# A minibinder on the helical face of a DUF5082 protein

The surface covered by this binder was a long stretch of helices on a DUF5082 domain-containing protein from Pseudobutyrivibrio. Aliphatic side chains and tyrosines ran along it, interspersed with acidic residues. Every structure and every effect on binding described here was computed, and none was measured.

Target sequence: MGTTAEQEEAARRAAIMAAIAALKIELVGVNTAIKYYEAILSILQNEDSSLAFIKKDLTTFVYDYVSSYDLKGDTPWGGNKKNSAVTDLMTAKAEKTLYISDTDSLSSNIDSAIETTNEKLTELYSKRDDLEDKIADLESQL

Starting binder, 85 residues: EELDEADDAELEALAAAFADDDDDDDDDEEAFFVSQLISAKSSLKKLRRRFGTRGSRTQLKALSELLEDIEEILELAEKAAKAKK

The predicted pose of the binder on its target:
């Protein structure tokens, strides 16, 4: 009775302690991953702000210059020079359009990465809380 | 009897822990996330090249810093994947 009961209780406690140790190792990995994804989120949010500033600054400078240029006004231009200036203006407008399009594509990719990072963090927070609950439940059985 | 109940509960806890790790679609989601970051890096390199002779020194510096930030994010994502496994 006593020796057998002592052996069975020791085996039960050993199994519970082993399960707790395994869960604690997994919890360390989850907490470490959370740390890295929180850093990623911070960097992405800073990039989003920096990119918005770069786009605004370039759009204001280049667009205002090109928009204010009057190639068909009262300026007496020769035919070849006027046609070349119009061609250069259209080229500049096309390049600006491509730059804005490329900036918007990058912003969309960054926004998608932010959304994905938040989804991963939400999953990790839930896993952390679940692991902590499982550990506490097992510890209460000791 | 009492040991049987405790064994079942412990087996379910262990199975839940393994199921959380082994049956997940994480590899596909990580590949998609890395793909998004690689696309952002490619777009940023394209932007810096297109902007390079027309931009202010401040804008070119900001684009270069964004590129460095993407590289850091890729490194952090690799570390996070290793820590989870």
């Amino acid at each position: 009775m006593g020796t057998t009961a002592e052996q069975e209780e020791a085996a039960r406690r050993a199994a519970i302690m082993a399960a707790i140790a395994a869960l604690k190792i997994e919890l360390v990995g989850v907490n470490t991953a959370i740390k890295y994804y929180e850093a990623i989120l911070s960097i992405l949010q800073n990039e989003d702000s920096s990119l918005a500033f770069i786009k605004k600054d370039l759009t204001t400078f280049v667009y205002d210059y090109v928009s204010s240029y009057d190639l068909k006004g009262d300026t007496p231009w020769g035919g070849n020079k006027k046609n070349s200036a119009v061609t250069d203006l259209m080229t500049a407008k096309a390049e600006k359009t491509l730059y804005i399009s490329d900036t918007d594509s990058l912003s969309s990719n960054i926004d998608s990465a932010i959304e994905t990072t938040n989804e991963k963090l939400t999953e990790l927070y839930s896993k952390r809380d679940d692991l902590e609950d499982k550990i506490a439940d097992l510890e209460s059985q000791l | 009897e009492e040991l049987d109940e405790a064994d079942d509960a412990e087996l379910e806890a262990l199975a839940a822990a393994f199921a959380d790790d082994d049956d997940d679609d994480d590899d596909d989601e990580e590949a998609f996330f890395v793909s998004q970051l690689i696309s952002a890096k490619s777009s940023l390199k394209k932007l810096r090249r297109r902007f390079g002779t027309r931009g202010s020194r401040t804008q070119l510096k900001a684009l270069s810093e964004l590129l460095e930030d993407i590289e850091e994010i890729l490194e952090l994502a690799e570390k996070a994947a290793k820590a989870k496994k």

The binder laid its second and third helices, joined by a short loop, against this face. Each variant was built on the best design so far, the working design, and compared with it.

## Helix 3 and its surroundings

The first substitution, Q59N, left computed binding about where it was. In binder helix 3, the glutamine had hydrogen-bonded to the target's D57, whereas the shorter asparagine only grazed D57 and I54. That bond apparently contributed little, and the starting sequence remained the working design.

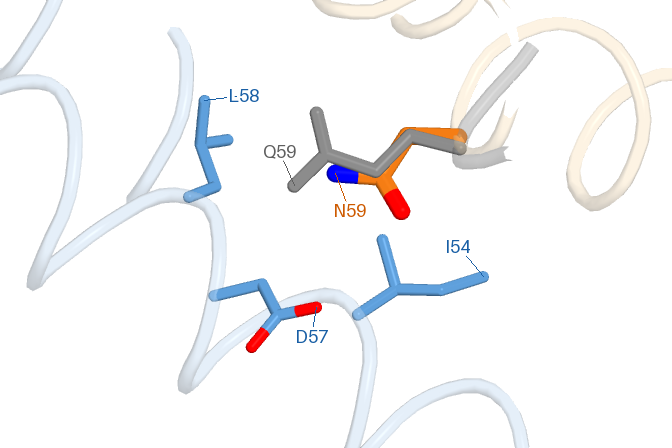
Q59N near target I54, D57 and L58, with the old side chain gray, the new one orange and target residues blue. Dashes in these pictures mark polar contacts in a single prediction; the discussion ignores those that don't recur across predictions.

T58R/E72R, both in helix 3, also had a neutral predicted effect. Binder T58 had lacked a steady partner, and its replacement formed a salt bridge with target D57. Position 72 lay against target I43 as either glutamate or arginine. Even with the added ion pair, the variant was not kept.

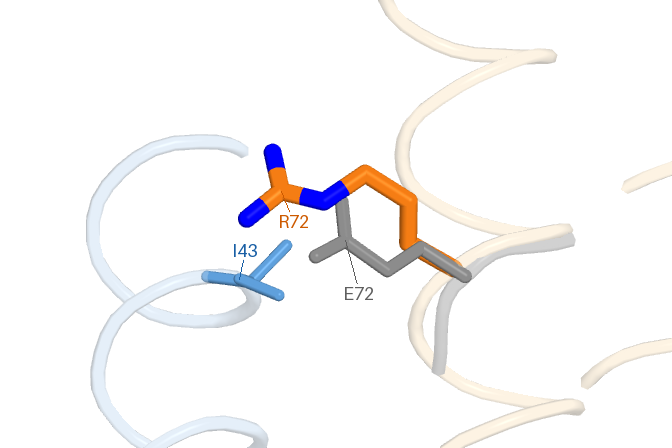
E72R beside target I43.

With A40K/L76I, computed binding went down sharply. The variant could not be placed reliably, so only the old contacts offered clues. Binder A40, in helix 2, had brushed target L106 and N109, while L76 had rested on target Y36, A39 and I40. Lysine may have been too large, or the β-branched isoleucine a poor fit. The pair was discarded.

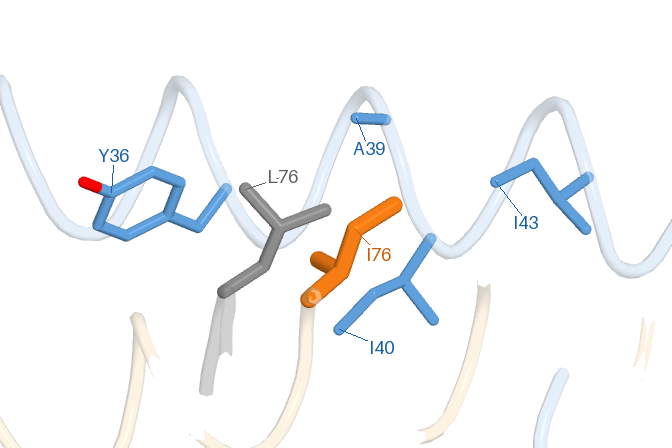
L76I with target Y36, A39, I40 and I43.

L14Q/A83Y was predicted to bind about as well as the working design. Binder position 14, in helix 1, had hardly met the target to begin with. At the end of helix 3, tyrosine kept alanine's contacts with target T32 and A33 and added G29 and Y36, while binder A80 lost target A33. Wider coverage brought no net gain, and neither change was retained.

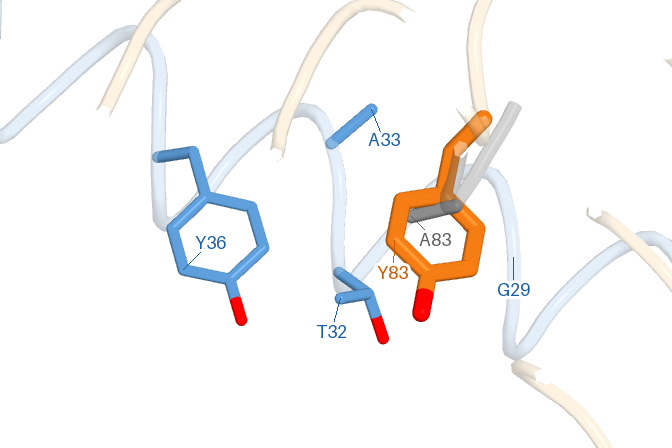
A83Y among target G29, T32, A33 and Y36.

E72R on its own made no appreciable difference to computed binding. Arginine again leaned on target I43, and binder F33 picked up target I40. Since either charge served, the contact probably relied on the side chain's hydrocarbon stem. Glutamate stayed.

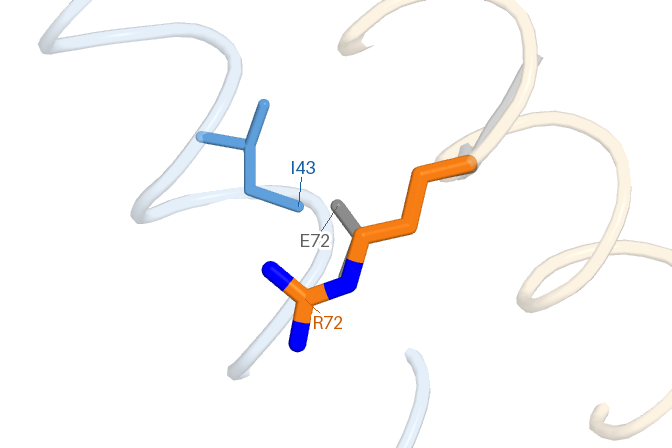
The single substitution E72R next to target I43.

## The paired helices and their connecting loop

L44A/D69G was predicted to improve binding greatly. In binder helix 2, alanine still reached target L106, as leucine had. In helix 3, D69 had pressed against target I43 and E47, putting two negative charges close together, and glycine made only faint contact there. Elsewhere, binder S43 gained a hydrogen bond to target N109, E29 a salt bridge to target K120, and F33 a contact with target I40, while L47 lost target Y99.

Relief of charge repulsion and a closer fit of smaller side chains were both plausible explanations, but neither substitution was tested alone. This became the working design.

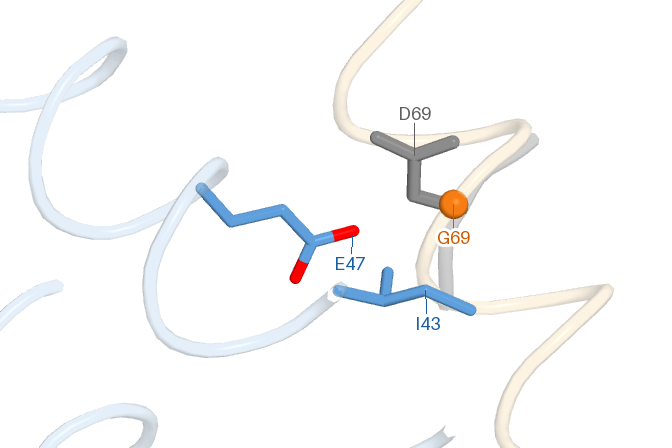
D69G opposite target I43 and E47.

Q36M/L47Y, both in helix 2, was a much poorer predicted binder, with no dependable placement on the target. Binder Q36 had hydrogen-bonded to target T116, a role methionine is ill suited to. L47 had sat against target D102 and T103, where tyrosine may have lacked room. Either could have been responsible, and both were dropped.

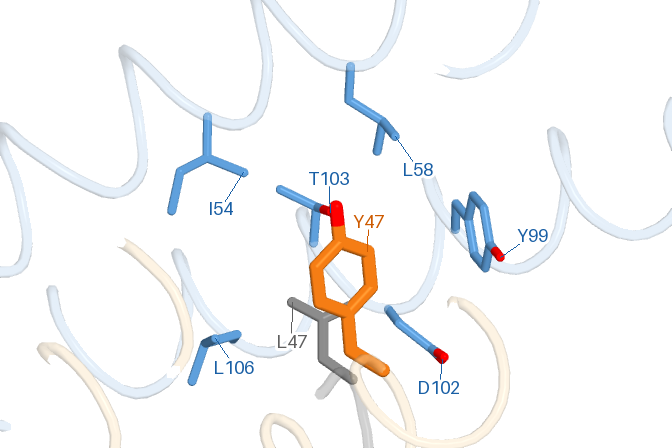
L47Y with target I54, L58, Y99, D102, T103 and L106.

For the loop substitution S56M, the predicted effect was strongly negative. The binding arrangement became uncertain, although the binder's serine had only skimmed target D57. That contact did not explain the result, and an effect on the loop's shape was just one possibility. Serine was retained.

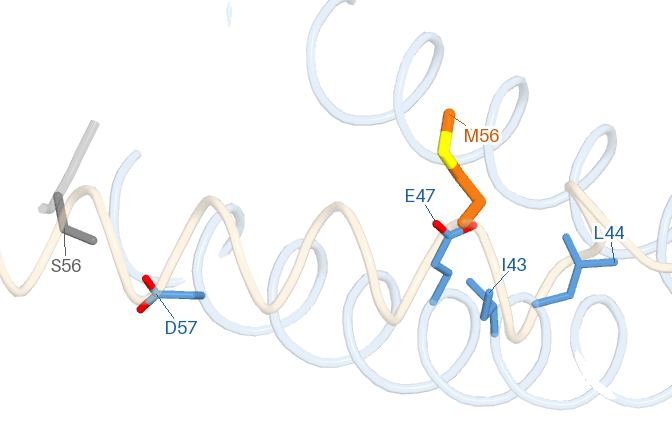
S56M laid onto the earlier design's pose, with target I43, L44, E47 and D57.

Computed binding also fell steeply with A40P/A77L. Both new side chains found partners, proline on target L106 and leucine on target I40, where the alanines had made only glancing contact. Binder L47 regained target Y99, and R50 paired with target E95. However, binder S43 lost its bond to target N109, A44 left target L106, and K46 lost its packing on target D102. Proline may have distorted helix 2, or leucine may have wedged the surfaces apart. The working design stood.

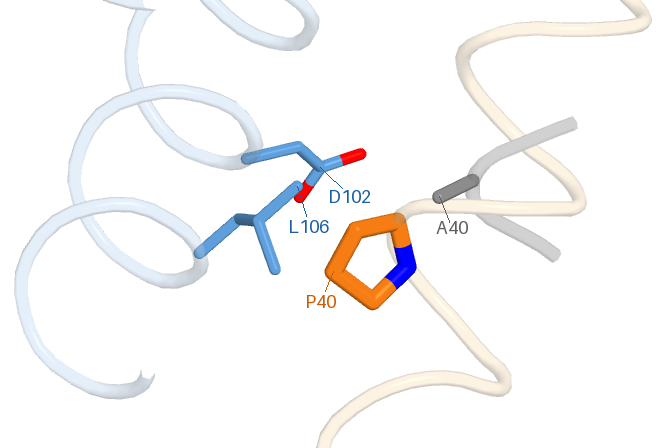
A40P near target D102 and L106, with the old binder laid onto the new pose.

R54I/A77P was predicted to impair binding severely, and no trustworthy complex emerged. It removed the binder loop's salt bridge to target E95 and put proline into helix 3, next to target I40. Proline lacks the backbone NH needed for helical hydrogen bonding, which made it a reasonable suspect, though the substitutions were not separated. Neither was kept.

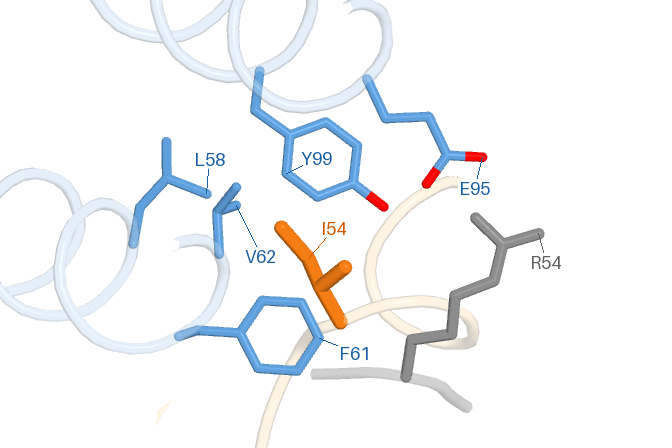
R54I laid onto the earlier design's pose, with target L58, F61, V62, E95 and Y99.

## The patch around target Y36

A80L sent computed binding far down. The alanine in binder helix 3 had nestled against target Y36 and Y37. Leucine touched both and added target A33, but binder A83 lost target T32. The likely reading was that this spot suited a methyl group and that extra bulk displaced the helix end. Alanine stayed.

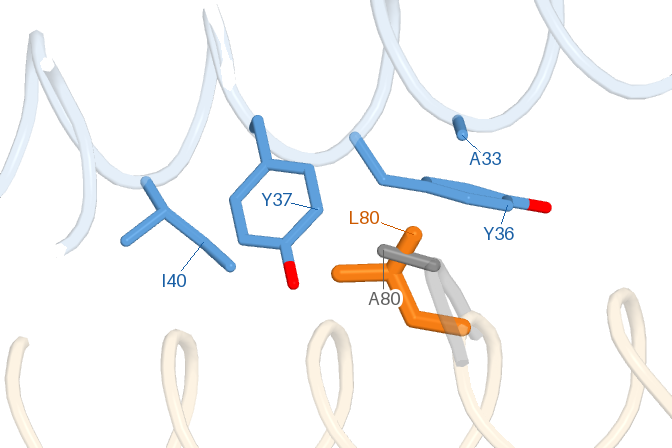
A80L against target A33, Y36, Y37 and I40.

L37E/K79W had a large negative predicted effect, leaving the binder's position unresolved. Binder L37, in helix 2, had lightly touched target A113, and K79 had lain along target Y36. Glutamate may have brought charge into a nonpolar environment, or tryptophan may have fitted poorly where a flexible lysine had served. The variant was set aside.

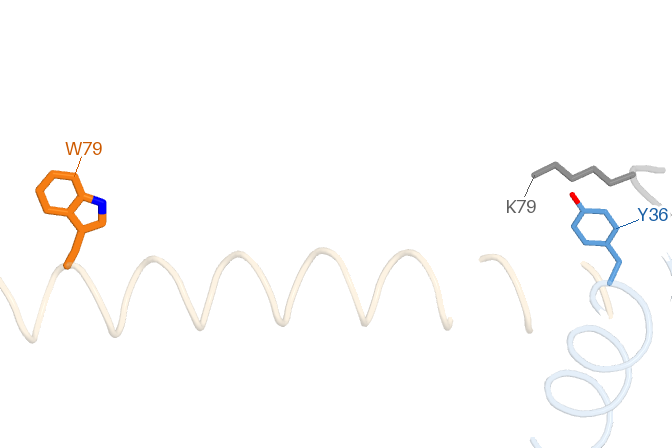
K79W laid onto the earlier design's pose, beside target Y36.

## Around target Y99 and the I40 patch

R50S/I73K was a far poorer predicted binder and yielded no convincing complex. Binder R50, in helix 2, had stretched across target L98, Y99 and D102, with a backbone hydrogen bond involving Y99 and a salt bridge to D102. Serine could hardly span all that. Meanwhile, lysine put a charge where binder I73 had met the hydrophobic I40, I43 and L44 of the target. Either change could have hurt, and neither was adopted.

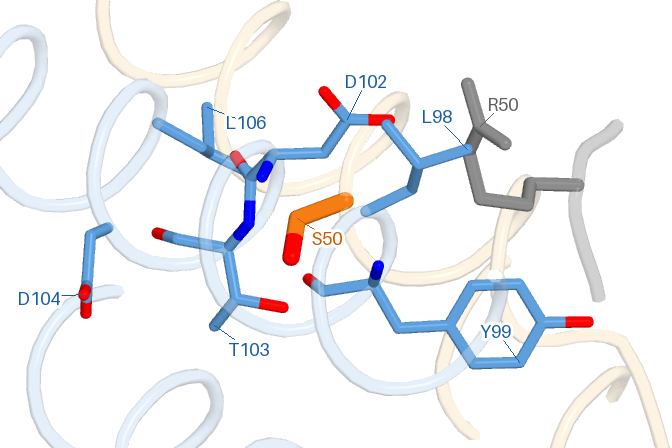
R50S laid onto the earlier design's pose, with target L98, Y99, D102, T103, D104 and L106.

L47A/R50K was likewise predicted to impair binding heavily, with no well-defined arrangement. Lysine preserved the positive charge facing target D102 but lacked arginine's broad guanidinium group. Alanine removed most of the side chain that had contacted target D102 and T103. Keeping the charge was evidently insufficient in this combination, which was discarded.

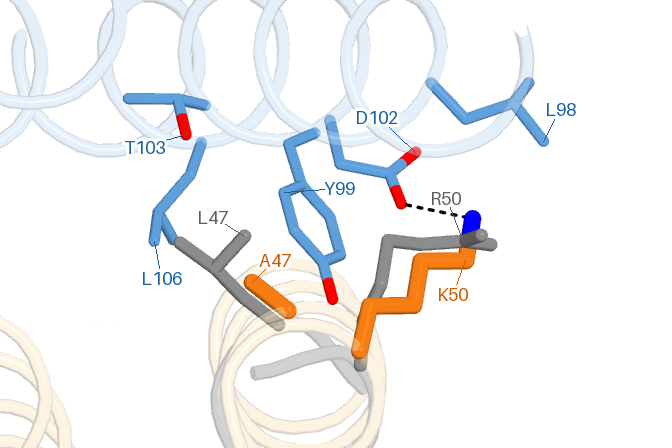
R50K and L47A with target L98, Y99, D102, T103 and L106.

Computed binding held steady with R54Q. The binder loop traded its salt bridge to target E95 for a hydrogen bond to target Y99. The ion pair thus seemed replaceable, which pointed toward proline or the nonpolar isoleucine as the trouble in R54I/A77P. Arginine remained.

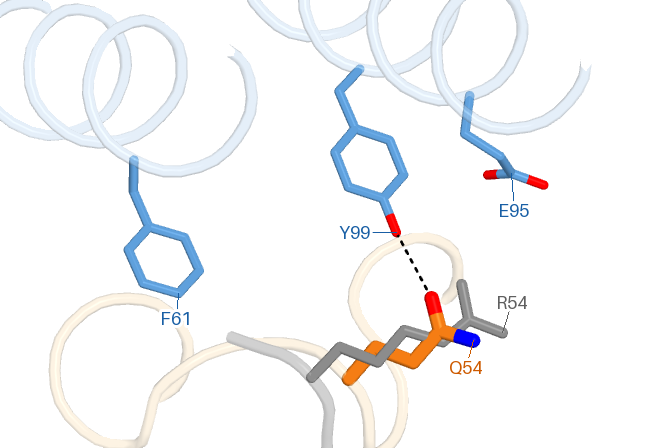
R54Q near target F61, E95 and Y99.

With I73A, computed binding went up. Isoleucine in binder helix 3 had contacted target I40, I43 and L44, and alanine kept only I40. But binder L37 now reached target L44 and Q36 settled against target A113, although E29 lost its salt bridge to target K120. A small, uncharged side chain apparently let helix 2 share this hydrophobic patch. The substitution joined L44A/D69G in the working design.

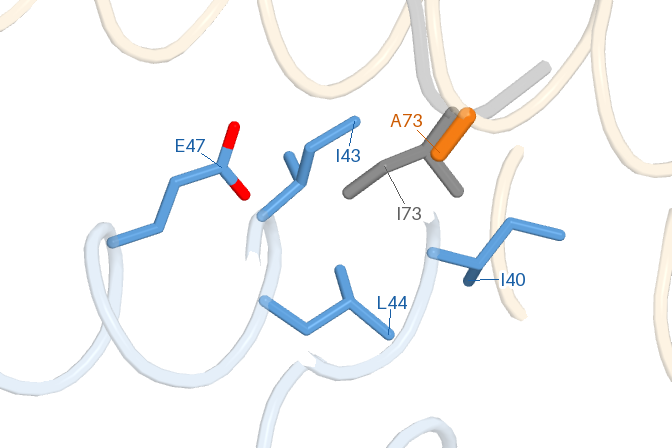
I73A facing target I40, I43, L44 and E47.

## The charged rim

K46R/S56M was a poorer predicted binder. In binder helix 2, arginine reproduced lysine's packing and salt bridge with target D102. Methionine reached target Y99, where the loop serine had had no lasting partner. These contacts did not account for the decline, but the earlier result with S56M alone cast suspicion on methionine. Neither was carried forward.

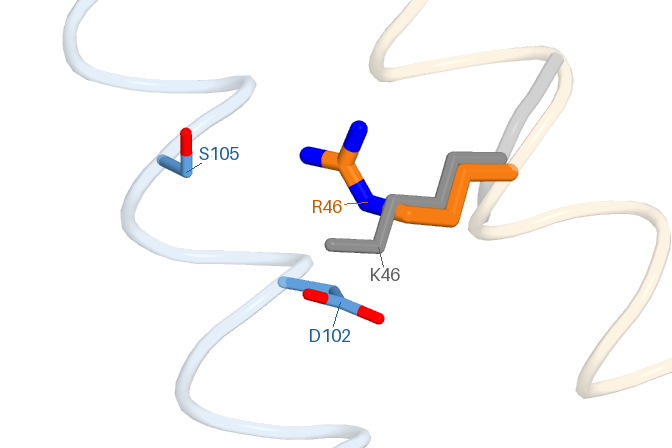
K46R beside target D102 and S105.

The predicted effect of E29L/K46R was negligible. Leucine removed a binder charge from beside target E123 and lay on target T116, E119 and K120. Arginine this time only brushed target D102 and S105. Binder D26 and E30 engaged target K120 as F33 let go of it, but D26 also approached target E123. Gains and losses may have cancelled, and the working design was unchanged.

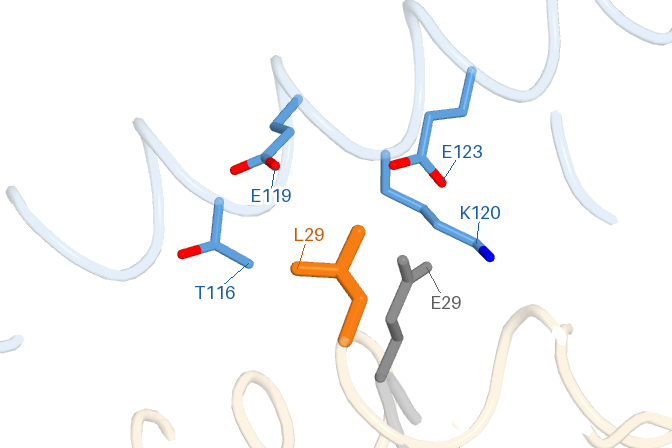
E29L with target T116, E119, K120 and E123.

T58R alone neither raised nor lowered computed binding appreciably. Unlike threonine, the binder's arginine contacted target F53 and formed a salt bridge with target D57, while binder A80 lost target A33. As before, this ion pair brought no evident benefit, perhaps because water competes well at an interface edge. It was not kept.

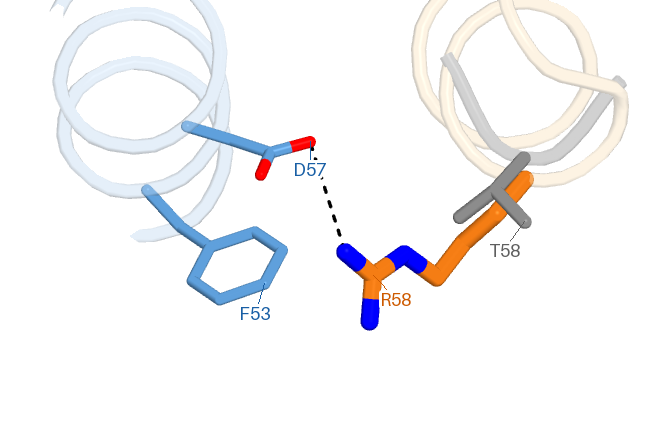
T58R next to target F53 and D57.

## The interface as a whole

The best design overall was L44A/D69G/I73A, a far better predicted binder than the start, with a confidently modelled interface.

Final binder: EELDEADDAELEALAAAFADDDDDDDDDEEAFFVSQLISAKSSAKKLRRRFGTRGSRTQLKALSELLEGIEEALELAEKAAKAKK

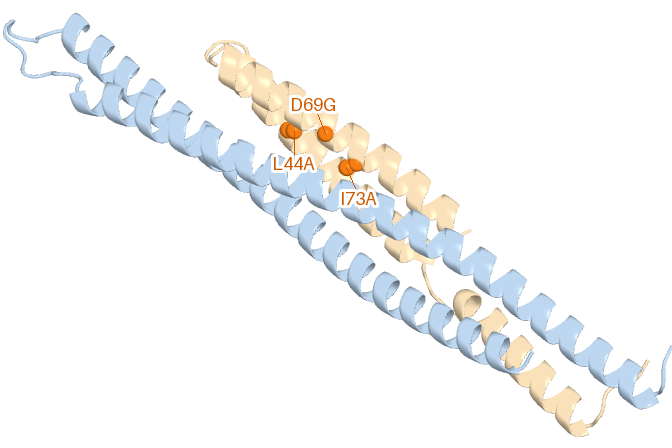
The final complex, with the target pale blue, the binder pale orange and side chains that differ from the start as orange spheres.

The predictions favored close nonpolar packing along both binder helices. Binder F33 covered target Y37, I40 and the stretch from A113 to K120, and L37 met target L44. Binder F51 lay on target I54, L58 and Y99, L66 on target L106 and I110, and L76 on target Y36, A39 and I40. Polar support came from binder Q36 to target T116, S43 to target N109, and K46 and R50 to target D102. These roles rested on modelled contacts or paired substitutions, so their individual weights remained uncertain.

Among those larger residues, the predictions favored small ones: alanine at binder 73 and 80, each tested singly, and alanine at 44 together with glycine at 69, which removed an acid facing target E47. They also supported keeping leucine at 47, arginine at 50 and serine at 56, while binder positions 54, 58, 59 and 72 tolerated the polar alternatives tried.

The changes to avoid, by these predictions, were leucine at binder 80, methionine at 56 and, on evidence from pairs only, proline or extra bulk at 40 and 77. Added contacts at the rim earned little, and the predicted gains came with smaller side chains in the middle of the interface.